# How a minibinder meets the antibiotic-recognition domain of a TipAS-type protein

## The covered surface and the starting contacts

The surface at issue is a largely greasy patch formed by several helices, bordered by loops that add a tryptophan and the positively charged end of the chain. It belongs to a TipAS antibiotic-recognition domain-containing protein from Mycolicibacterium, and the sequence shown may be one domain of it. The binder is a 72-residue minibinder with three helices. Nothing here is measured: the structures are models, and each effect on binding is a computed judgment, drawn from how a structure prediction model rates the interface.

Target sequence: MLESSDANPGVPTVNASEAITLYLEHYPGRNDAEFLARYGADHTPAAEQLVRELLAEAMTVQPDWTRMSLNDAGDHVQSVMHERHPELSAEALASIGNYYTYLMR

Starting binder sequence: QNEEEEEEDEELAERRKLRQMLIMAILEYMEKHGGPFDAIIVVRAFLNLLEDASVETIAEILEIFLAEHPQQ

Modelled complex:
């Protein structure tokens, strides 16, 4: 009961910026143990779903590959995701950009 | 002006465009048939395997994938 309670009562159960940043902490490596420790068995599925949804959305952002370098495209994706999700922190956006550029290399 | 440089730039852009299309197709497929967590890993594995693949090879793989898994 108390162990399943949200530790941050004034904040949503899963903060997107925190979840993305933590999920990608060692990317392209995994951070499963730390992620599970942060969210516990009760909240990890929701946190993973939120991360998956935002990363999938980022991968749909199509830069003009005829005009943009890889780094330009990473900056572009960060800008688009910030516009769509103004709550995302700079650290989370940088993590998304690094994820995107690794896959588009 | 410099025809060789323009062809290389066009080919690199086409290669990236096809890679992105393949990633999006895999993500859509995994959303329907598998967990999105698996999609992130699968996409990473595919792109690592295809790192040196030609534009023609990537285009052929994309065509086969889309033929096997048409959109909703």
């Amino acid at each position: 009961m108390l162990e399943s309670s949200d530790a941050n009562p004034g904040v949503p159960t899963v903060n997107a910026s925190e979840a993305i940043t933590l999920y990608l902490e060692h990317y392209p490596g995994r951070n499963d143990a730390e992620f599970l420790a942060r969210y516990g068995a009760d909240h990890t599925p929701a946190a993973e779903q939120l991360v998956r949804e935002l990363l999938a959305e980022a991968m749909t952002v199509q830069p003009d590959w005829t005009r943009m370098s890889l780094n330009d495209a990473g900056d572009h994706v960060q800008s688009v995701m910030h516009e769509r999700h103004p709550e995302l922190s700079a650290e989370a956006l940088a993590s998304i950009g690094n994820y995107y550029t690794y896959l588009m290399r | 002006q410099n025809e060789e440089e323009e062809e290389e730039d066009e080919e690199l852009a086409e290669r990236r465009k096809l890679r992105q299309m393949l990633i999006m197709a895999i993500l859509e497929y995994m959303e329907k048939h598998g967990g999105p967590f698996d999609a992130i890993i699968v996409v990473r594995a595919f792109l690592n395997l295809l790192e040196d693949a030609s534009v023609e090879t990537i285009a052929e793989i994309l065509e086969i994938f889309l033929a096997e898994h048409p959109q909703q």

In the starting model, binder helix 1 supplies most of the contacts. A13 and R16 lie against target W65, with T66 and L70 beside it. Q20 hydrogen-bonds to the target backbone at M59 and V61 and to the side chains of W65 and Y100. I23, M24 and L27 cover target M59, T60 and M104. On binder helix 2, I40 rests on target R52 and Y99, V43 and L47 on L103, while R44 bonds to the backbone of P28, N48 to Y102, and E51 forms a salt bridge with R105. Every swap below is in the binder, and each step is compared with the current lead, which at first is this starting design.

## The first turns of helix 1, beside W65

Step 1 combines A to L at position 13, R to G at position 15 and M for L at position 47. A13 sits on target W65 and T66, R15 only grazes R105, and L47 covers L103. The triple swap is flagged as probably indistinguishable from the current lead, which stays unchanged. L13 and M47 keep their predecessors' contacts, G15 has none, and I23 gains contact with L103. The likely reason is that the swaps at 13 and 47 exchange one greasy side chain for another.

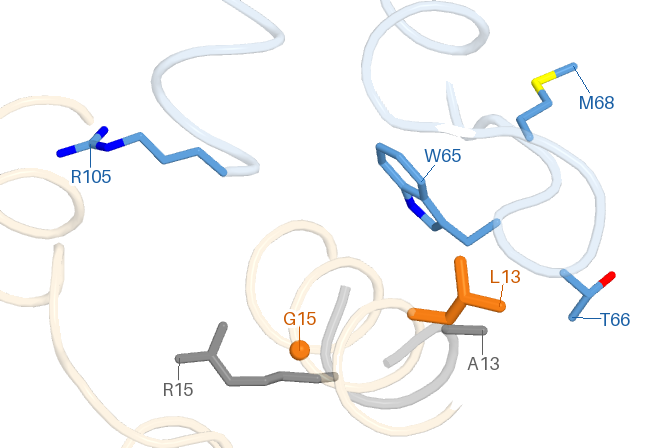
Close-up of A to L at position 13 and R to G at position 15, with the old side chains gray, the new ones orange and target residues W65, T66, M68 and R105 blue. Here and below, any dashes link polar atoms that lie close in one sampled model; a bond that most other predictions lack is treated as absent in the text.

Step 2 brings A to G at position 13, R to E at position 16 and R to Y at position 19. A13 and R16 both rest on target W65, R16 also reaches L70, and R19 lies loosely near M104 and R105. This variant is predicted to bind the target worse, and none of it is kept. The model settles on no reliable placement, so new contacts cannot be read. Reversing the charge at position 16 may contribute, but the three swaps are not separated.

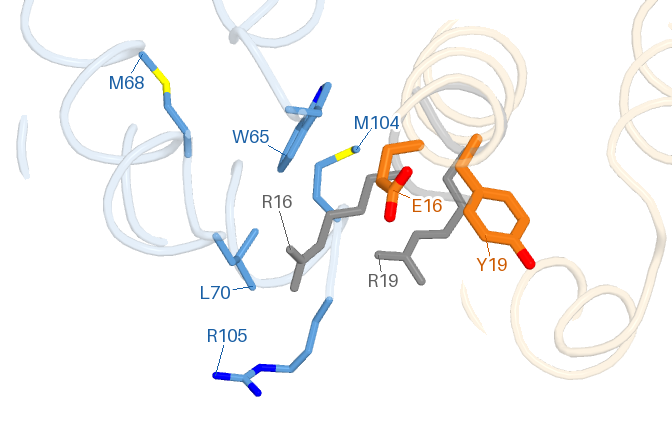
Close-up of R to E at position 16 and R to Y at position 19, near target residues W65, L70, M104 and R105.

## The middle of helix 1 and the start of helix 2

Step 3 pairs M to Y at position 24 with R to F at position 44. M24 covers target T60, and R44 hydrogen-bonds to the backbone of P28. With the current lead as reference, predicted affinity decreases, and the lead stands. The binding pose is too uncertain to show what Y24 or F44 touches. One plausible factor is that phenylalanine's side chain cannot hydrogen-bond as arginine's does.

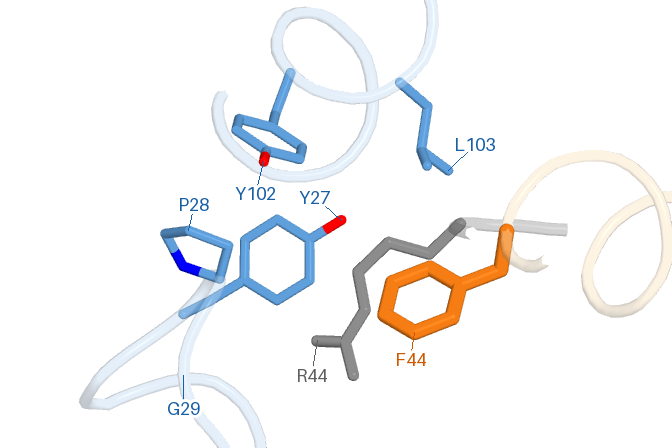
Close-up of R to F at position 44, near target residues Y27, P28, Y102 and L103.

Step 4 joins Q to Y at position 20, L to F at position 27 and F to W at position 37. Q20 holds the hydrogen bonds described above and also lies on target Q62 and M104; L27 covers M59; F37 makes only slight contact with E48 and R52. On the target, this is a probable impairment, and the lead is retained. Again the model gives no dependable pose. Tyrosine is bulkier than glutamine and may not reproduce its several hydrogen bonds, though the other two swaps could matter as much.

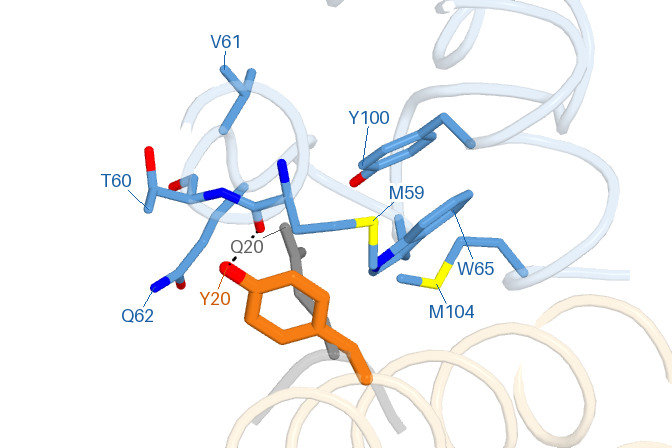
Close-up of Q to Y at position 20, near target residues M59, V61, Q62, W65, Y100 and M104.

## Around W65 and L103

Step 5 makes three swaps: K to R at position 17, I to D at position 41 and L to A at position 47. K17 brushes target W65, I41 touches nothing steadily, and L47 covers L103. The variant is flagged as probably tighter than the current lead, so all three swaps carry forward. R17 now grazes both W65 and T66, while D41 and A47 have no steady contact. The binder also shifts: R16 reaches M104, I23 trades M104 for L103, and E60 forms a salt bridge with R105, while Q20 leaves Q62 and I40 leaves R52. The contacts do not show which swap is responsible.

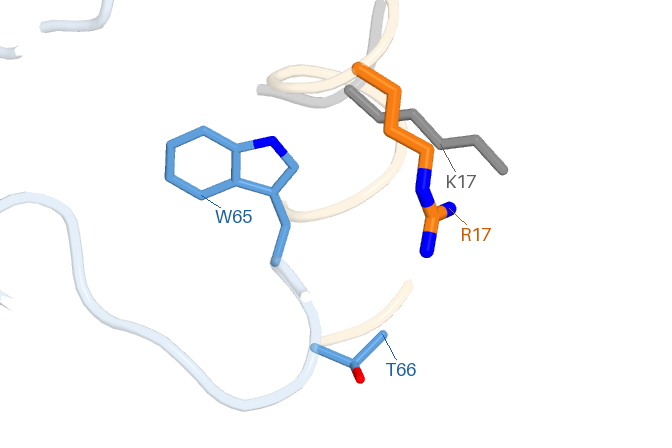
Close-up of K to R at position 17, near target residues W65 and T66.

Step 6 tests R to V at position 16 with F to Y at position 65. In the current lead R16 lies on target W65 and M104, and F65, on binder helix 3, lies on L103. The prediction is that this pair binds the target worse, and the lead remains as it was. V16 keeps both contacts, but Y65 has none that is steady. As the pose moves, D38 pairs with R52 and hydrogen-bonds to Y23, and I40 meets Y23, yet E60 loses R105 and I64 loses Y102 and L103. Losing the positive charge at position 16 may matter, since the greasy contacts there survive.

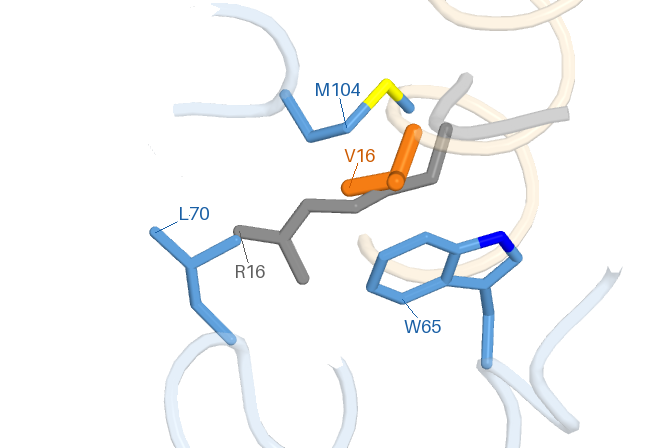
Close-up of R to V at position 16, near target residues W65, L70 and M104.

## Positions 16, 20 and 23 on one face of helix 1

Step 7 swaps three core positions at once: R to E at 16, Q to R at 20 and I to A at 23. R16 covers target W65 and M104; Q20 bonds to the backbone of M59 and V61 and to W65, and lies on M104; I23 covers M59 and L103. Predicted affinity decreases by a large margin, and the lead is untouched. The new contacts cannot be trusted. As in step 2, charge reversal at position 16 is a reasonable suspect, but not an isolated one.

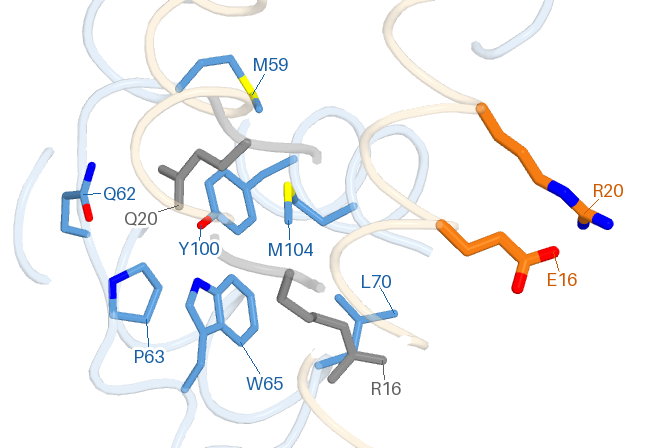
Close-up of R to E at position 16 and Q to R at position 20, laid onto the earlier design's pose, near target residues M59, Q62, W65, Y100 and M104.

Step 8 takes I to A at position 23 again, now with A to V at position 67. I23 covers target M59 and L103, while the backbone of A67 hydrogen-bonds to R30. On the target, a probable impairment is expected, and neither swap is kept. A23 merely grazes M59, V67 grazes E48 and R52 without the old bond, and E68 loses its bond to Y27. New hydrogen bonds from R15 and R16 to the backbone of R105 and M104, and a contact between Q20 and Q62, do not offset this in the prediction. Alanine is probably too small to fill isoleucine's place.

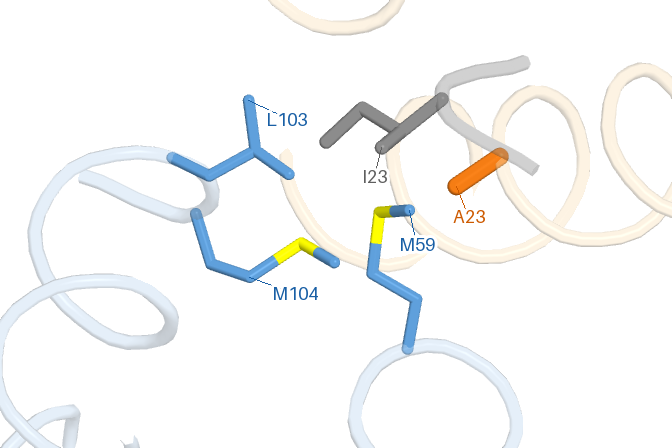
Close-up of I to A at position 23, near target residues M59, L103 and M104.

## Charged positions facing R52 and R105

Step 9 pairs R to L at position 16 with E to P at position 31. R16 lies on target W65 and M104, and E31 forms a salt bridge with R52. The pair is flagged as probably looser than the current lead, which continues unchanged. L16 holds both of its predecessor's contacts, P31 makes none, and H69 gains a hydrogen bond to R52. Both swaps remove a charged group, a loss that may outweigh the contacts retained.

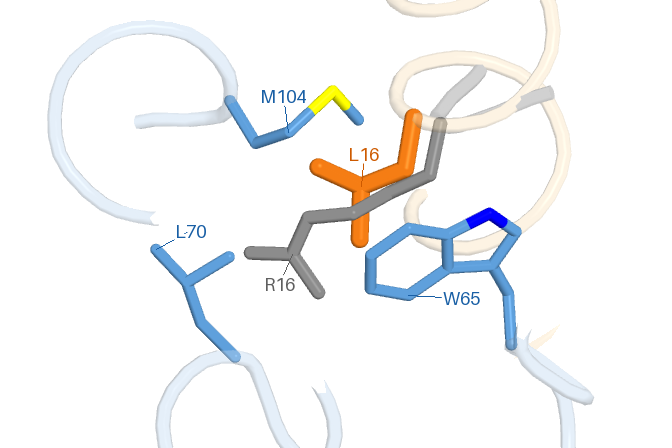
Close-up of R to L at position 16, near target residues W65, L70 and M104.

Step 10 puts L for E at position 31 and F for E at position 60. These glutamates form salt bridges with target R52 and R105, respectively. The variant is predicted to bind the target worse, so both glutamates stay. L31 only skims Q49, E53 and A56; F60 gains L103, but I64 loses Y102, F65 loses L103, and E68 loses Y27. Giving up two opposite-charge pairs is the simplest explanation.

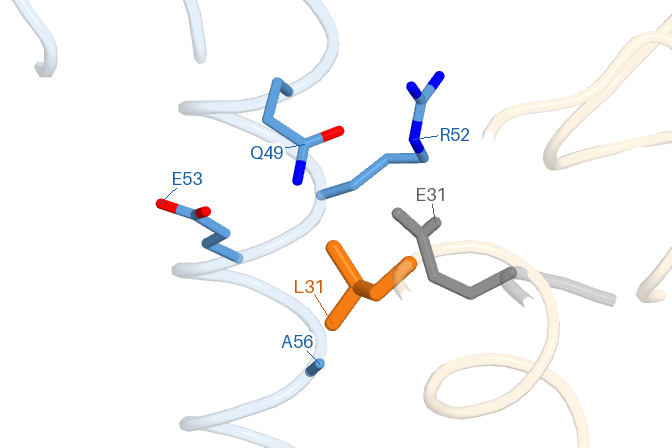
Close-up of E to L at position 31, near target residues Q49, R52, E53 and A56.

Step 11 combines I to F at position 23 with I to T at position 64. I23 covers target M59 and L103, and I64 covers Y102 and L103. Relative to the current lead, predicted affinity decreases, and both isoleucines remain. F23 keeps both old contacts, while T64 keeps only L103. R16 gains a hydrogen bond to the backbone of M104, but E60 loses R105. Threonine's smaller, more polar side chain probably suits this greasy spot less well, though F23 is not cleared.

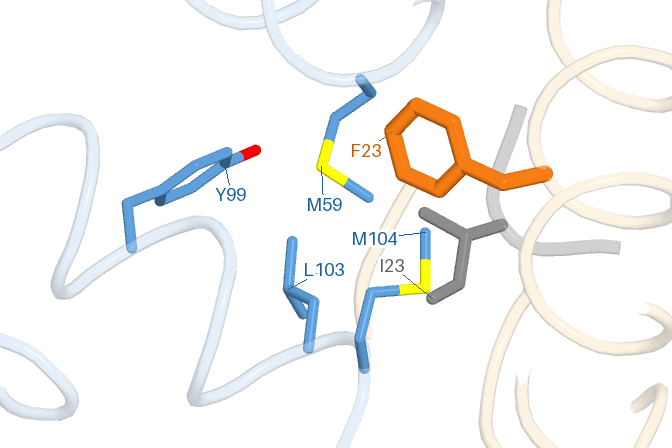
Close-up of I to F at position 23, near target residues M59, L103 and M104.

Step 12 introduces R to Y at position 16, I to Y at position 23 and E to I at position 60. The old residues touch target W65 and M104, M59 and L103, and R105, respectively. On the target, this is a probable impairment, and a large one; the lead holds. No placement is firm enough to reveal new contacts. Removing charge at both 16 and 60 may contribute.

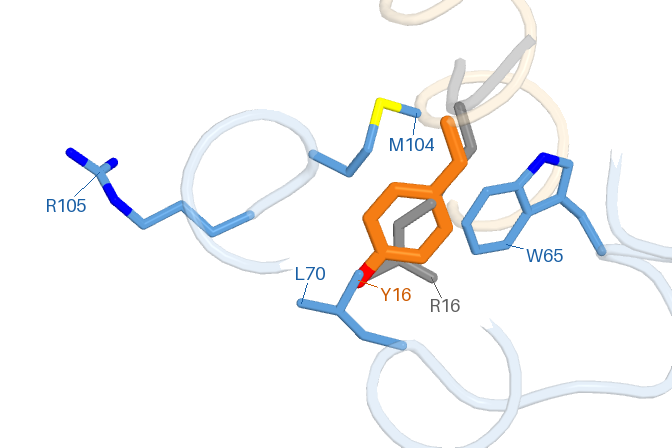
Close-up of R to Y at position 16, near target residues W65, L70, M104 and R105.

## The end of the target chain

Step 13 brings N to F at position 2 and E to R at position 51. Neither old residue has a steady contact in the current lead; E51's original pairing with target R105 is no longer present. The double swap is flagged as probably tighter than the current lead, and both changes carry forward. F2 still touches nothing, and R51 lies against R105 despite their like charges. R16 loses M104 and E68 loses Y27, so the contacts leave the gain unexplained.

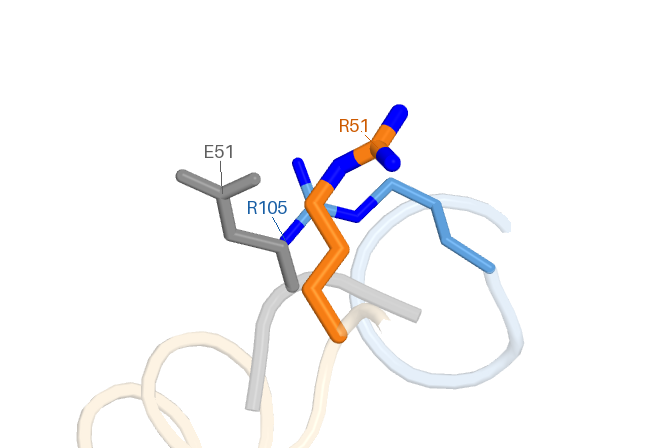
Close-up of E to R at position 51, with the old binder laid onto the new pose, near target residue R105.

Step 14 changes two arginines to lysine, at positions 17 and 19. R17 grazes target Q62, W65 and T66; R19 hydrogen-bonds to the backbone of L103 and R105 and lies on M104, with its charge near that of R105. This variant is predicted to bind the target worse, and both arginines are retained. K17 settles on W65, but K19 keeps only the bond to the R105 backbone. Lysine has fewer hydrogen-bonding groups than arginine, which probably limits it at position 19.

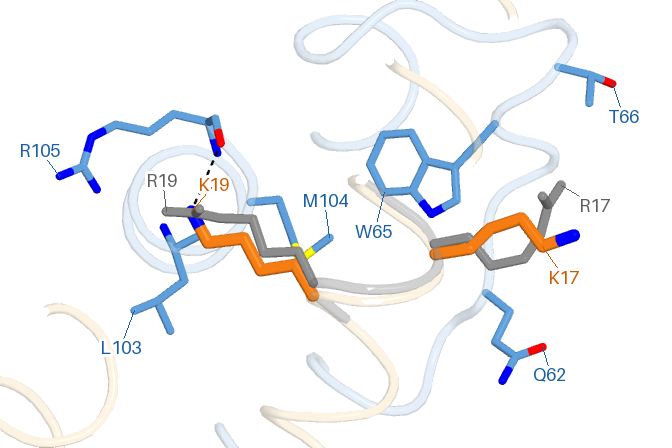
Close-up of R to K at positions 17 and 19, near target residues Q62, W65, T66, L103, M104 and R105.

## Helix 2 against R52 and Y99

Step 15 tries D to E at position 41, R to L at position 44 and R to E at position 51. D41 forms a salt bridge with target R30, R44 lies on Y27 and P28 and bonds to the P28 backbone, and R51 rests on R105. Predicted affinity for the target decreases, and the lead stays. None of the three new residues makes a steady contact, though E68 regains its bond to Y27. Leucine's inability to hydrogen-bond at position 44 may be part of the cause.

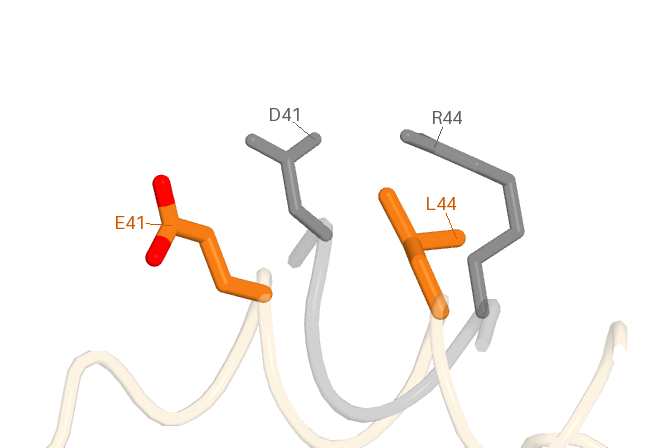
Close-up of D to E at position 41 and R to L at position 44, with the old binder laid onto the new pose and no target residue close enough to be drawn.

Step 16 pairs I to L at position 40 with R to E at position 44. I40 covers target Y23 and R52, and R44 has the contacts with Y27 and P28 just described. On the target, a probable improvement is predicted, and both swaps join the lead. L40 now covers R52, L55 and A56, while E44 hydrogen-bonds to Y99 and lies on Y99 and L103. The pose shifts so that D41 pairs with R52, R19 bonds to the M104 backbone and M24 meets Q62; A13 loses T66, and Q20 loses its V61 bond. Glutamate's polar end probably suits the tyrosine, though L40 may share the credit.

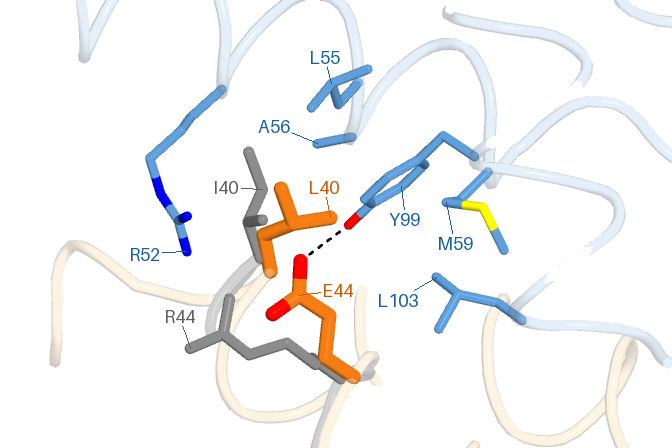
Close-up of I to L at position 40 and R to E at position 44, with the old binder laid onto the new pose, near target residues R52, L55, A56, Y99 and L103.

## The greasy face of helix 1

Step 17 makes three swaps: A to I at position 13, I to F at position 23 and M to I at position 24. A13 now only brushes target W65, I23 covers M59, and M24 covers T60 and Q62. The variant is flagged as probably tighter than the current lead, and all three swaps are adopted. I13 covers W65 and T66, F23 adds M104 to M59, and I24 keeps both old contacts. L27 gains T60, while R16 loses its bond to the M104 backbone. Larger greasy side chains at 13 and 23 probably cover more surface, although no swap is tested alone.

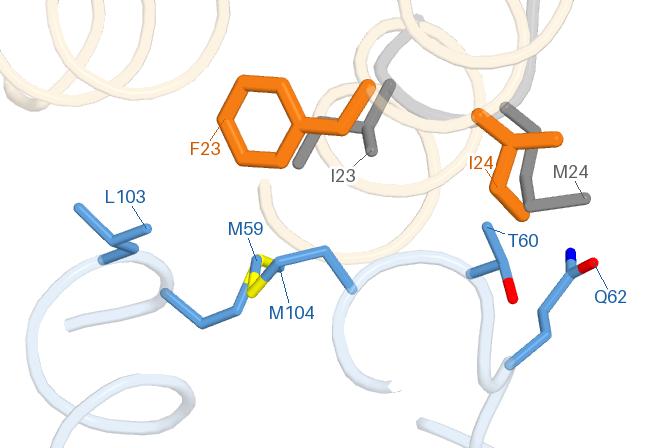
Close-up of I to F at position 23 and M to I at position 24, near target residues M59, T60, Q62 and M104.

## What this target wants from a binder

The design from step 17 is the overall best, and it is predicted to bind far better than the starting design.

Final binder sequence: QFEEEEEEDEELIERRRLRQMLFIAILEYMEKHGGPFDALDVVEAFANLLRDASVETIAEILEIFLAEHPQQ

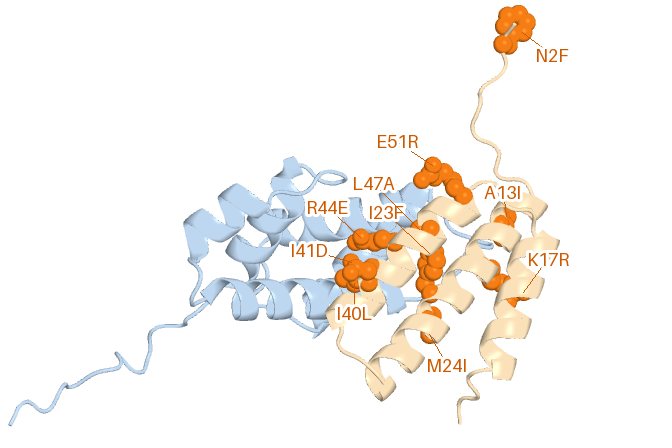
The whole final complex, with the target pale blue, the binder pale orange and the side chains that differ from the start shown as orange spheres.

The predictions favor a helix whose greasy side chains cover target W65, T66, M59 and T60. Isoleucine at binder positions 13 and 24, phenylalanine at 23 and leucine at 27 do this in the final model. Position 23 needs bulk, since both variants with alanine there fare worse, but phenylalanine appears in one losing and one winning combination, so its value may depend on its neighbors.

Between these residues, the helix needs polar and positively charged groups. Arginine at position 16 is the most consistent preference: glutamate, valine, leucine and tyrosine all accompany losses, even where greasy contacts persist. Arginine at 19 bonds to the backbone at the end of the target chain, and lysine keeps less of that. Glutamine at 20 is best left alone, as tyrosine and arginine both come with losses.

On helix 2, leucine at 40 covers R52, L55 and A56, aspartate at 41 pairs with R52, and glutamate at 44 bonds to Y99. Greasy replacements at 44 are worth avoiding. Alanine at 47 is compatible with the best design, so a large side chain is not required there. Arginine at 51 accompanies a gain despite its like charge near R105, a preference the contacts do not explain.

Several cautions remain tentative because swaps came together: keep glutamate at 31 and 60, and keep the greasy residues at 64 and 65 on helix 3. Overall, the predictions favor filling the greasy patch while preserving the charged and hydrogen-bonding groups around its edge.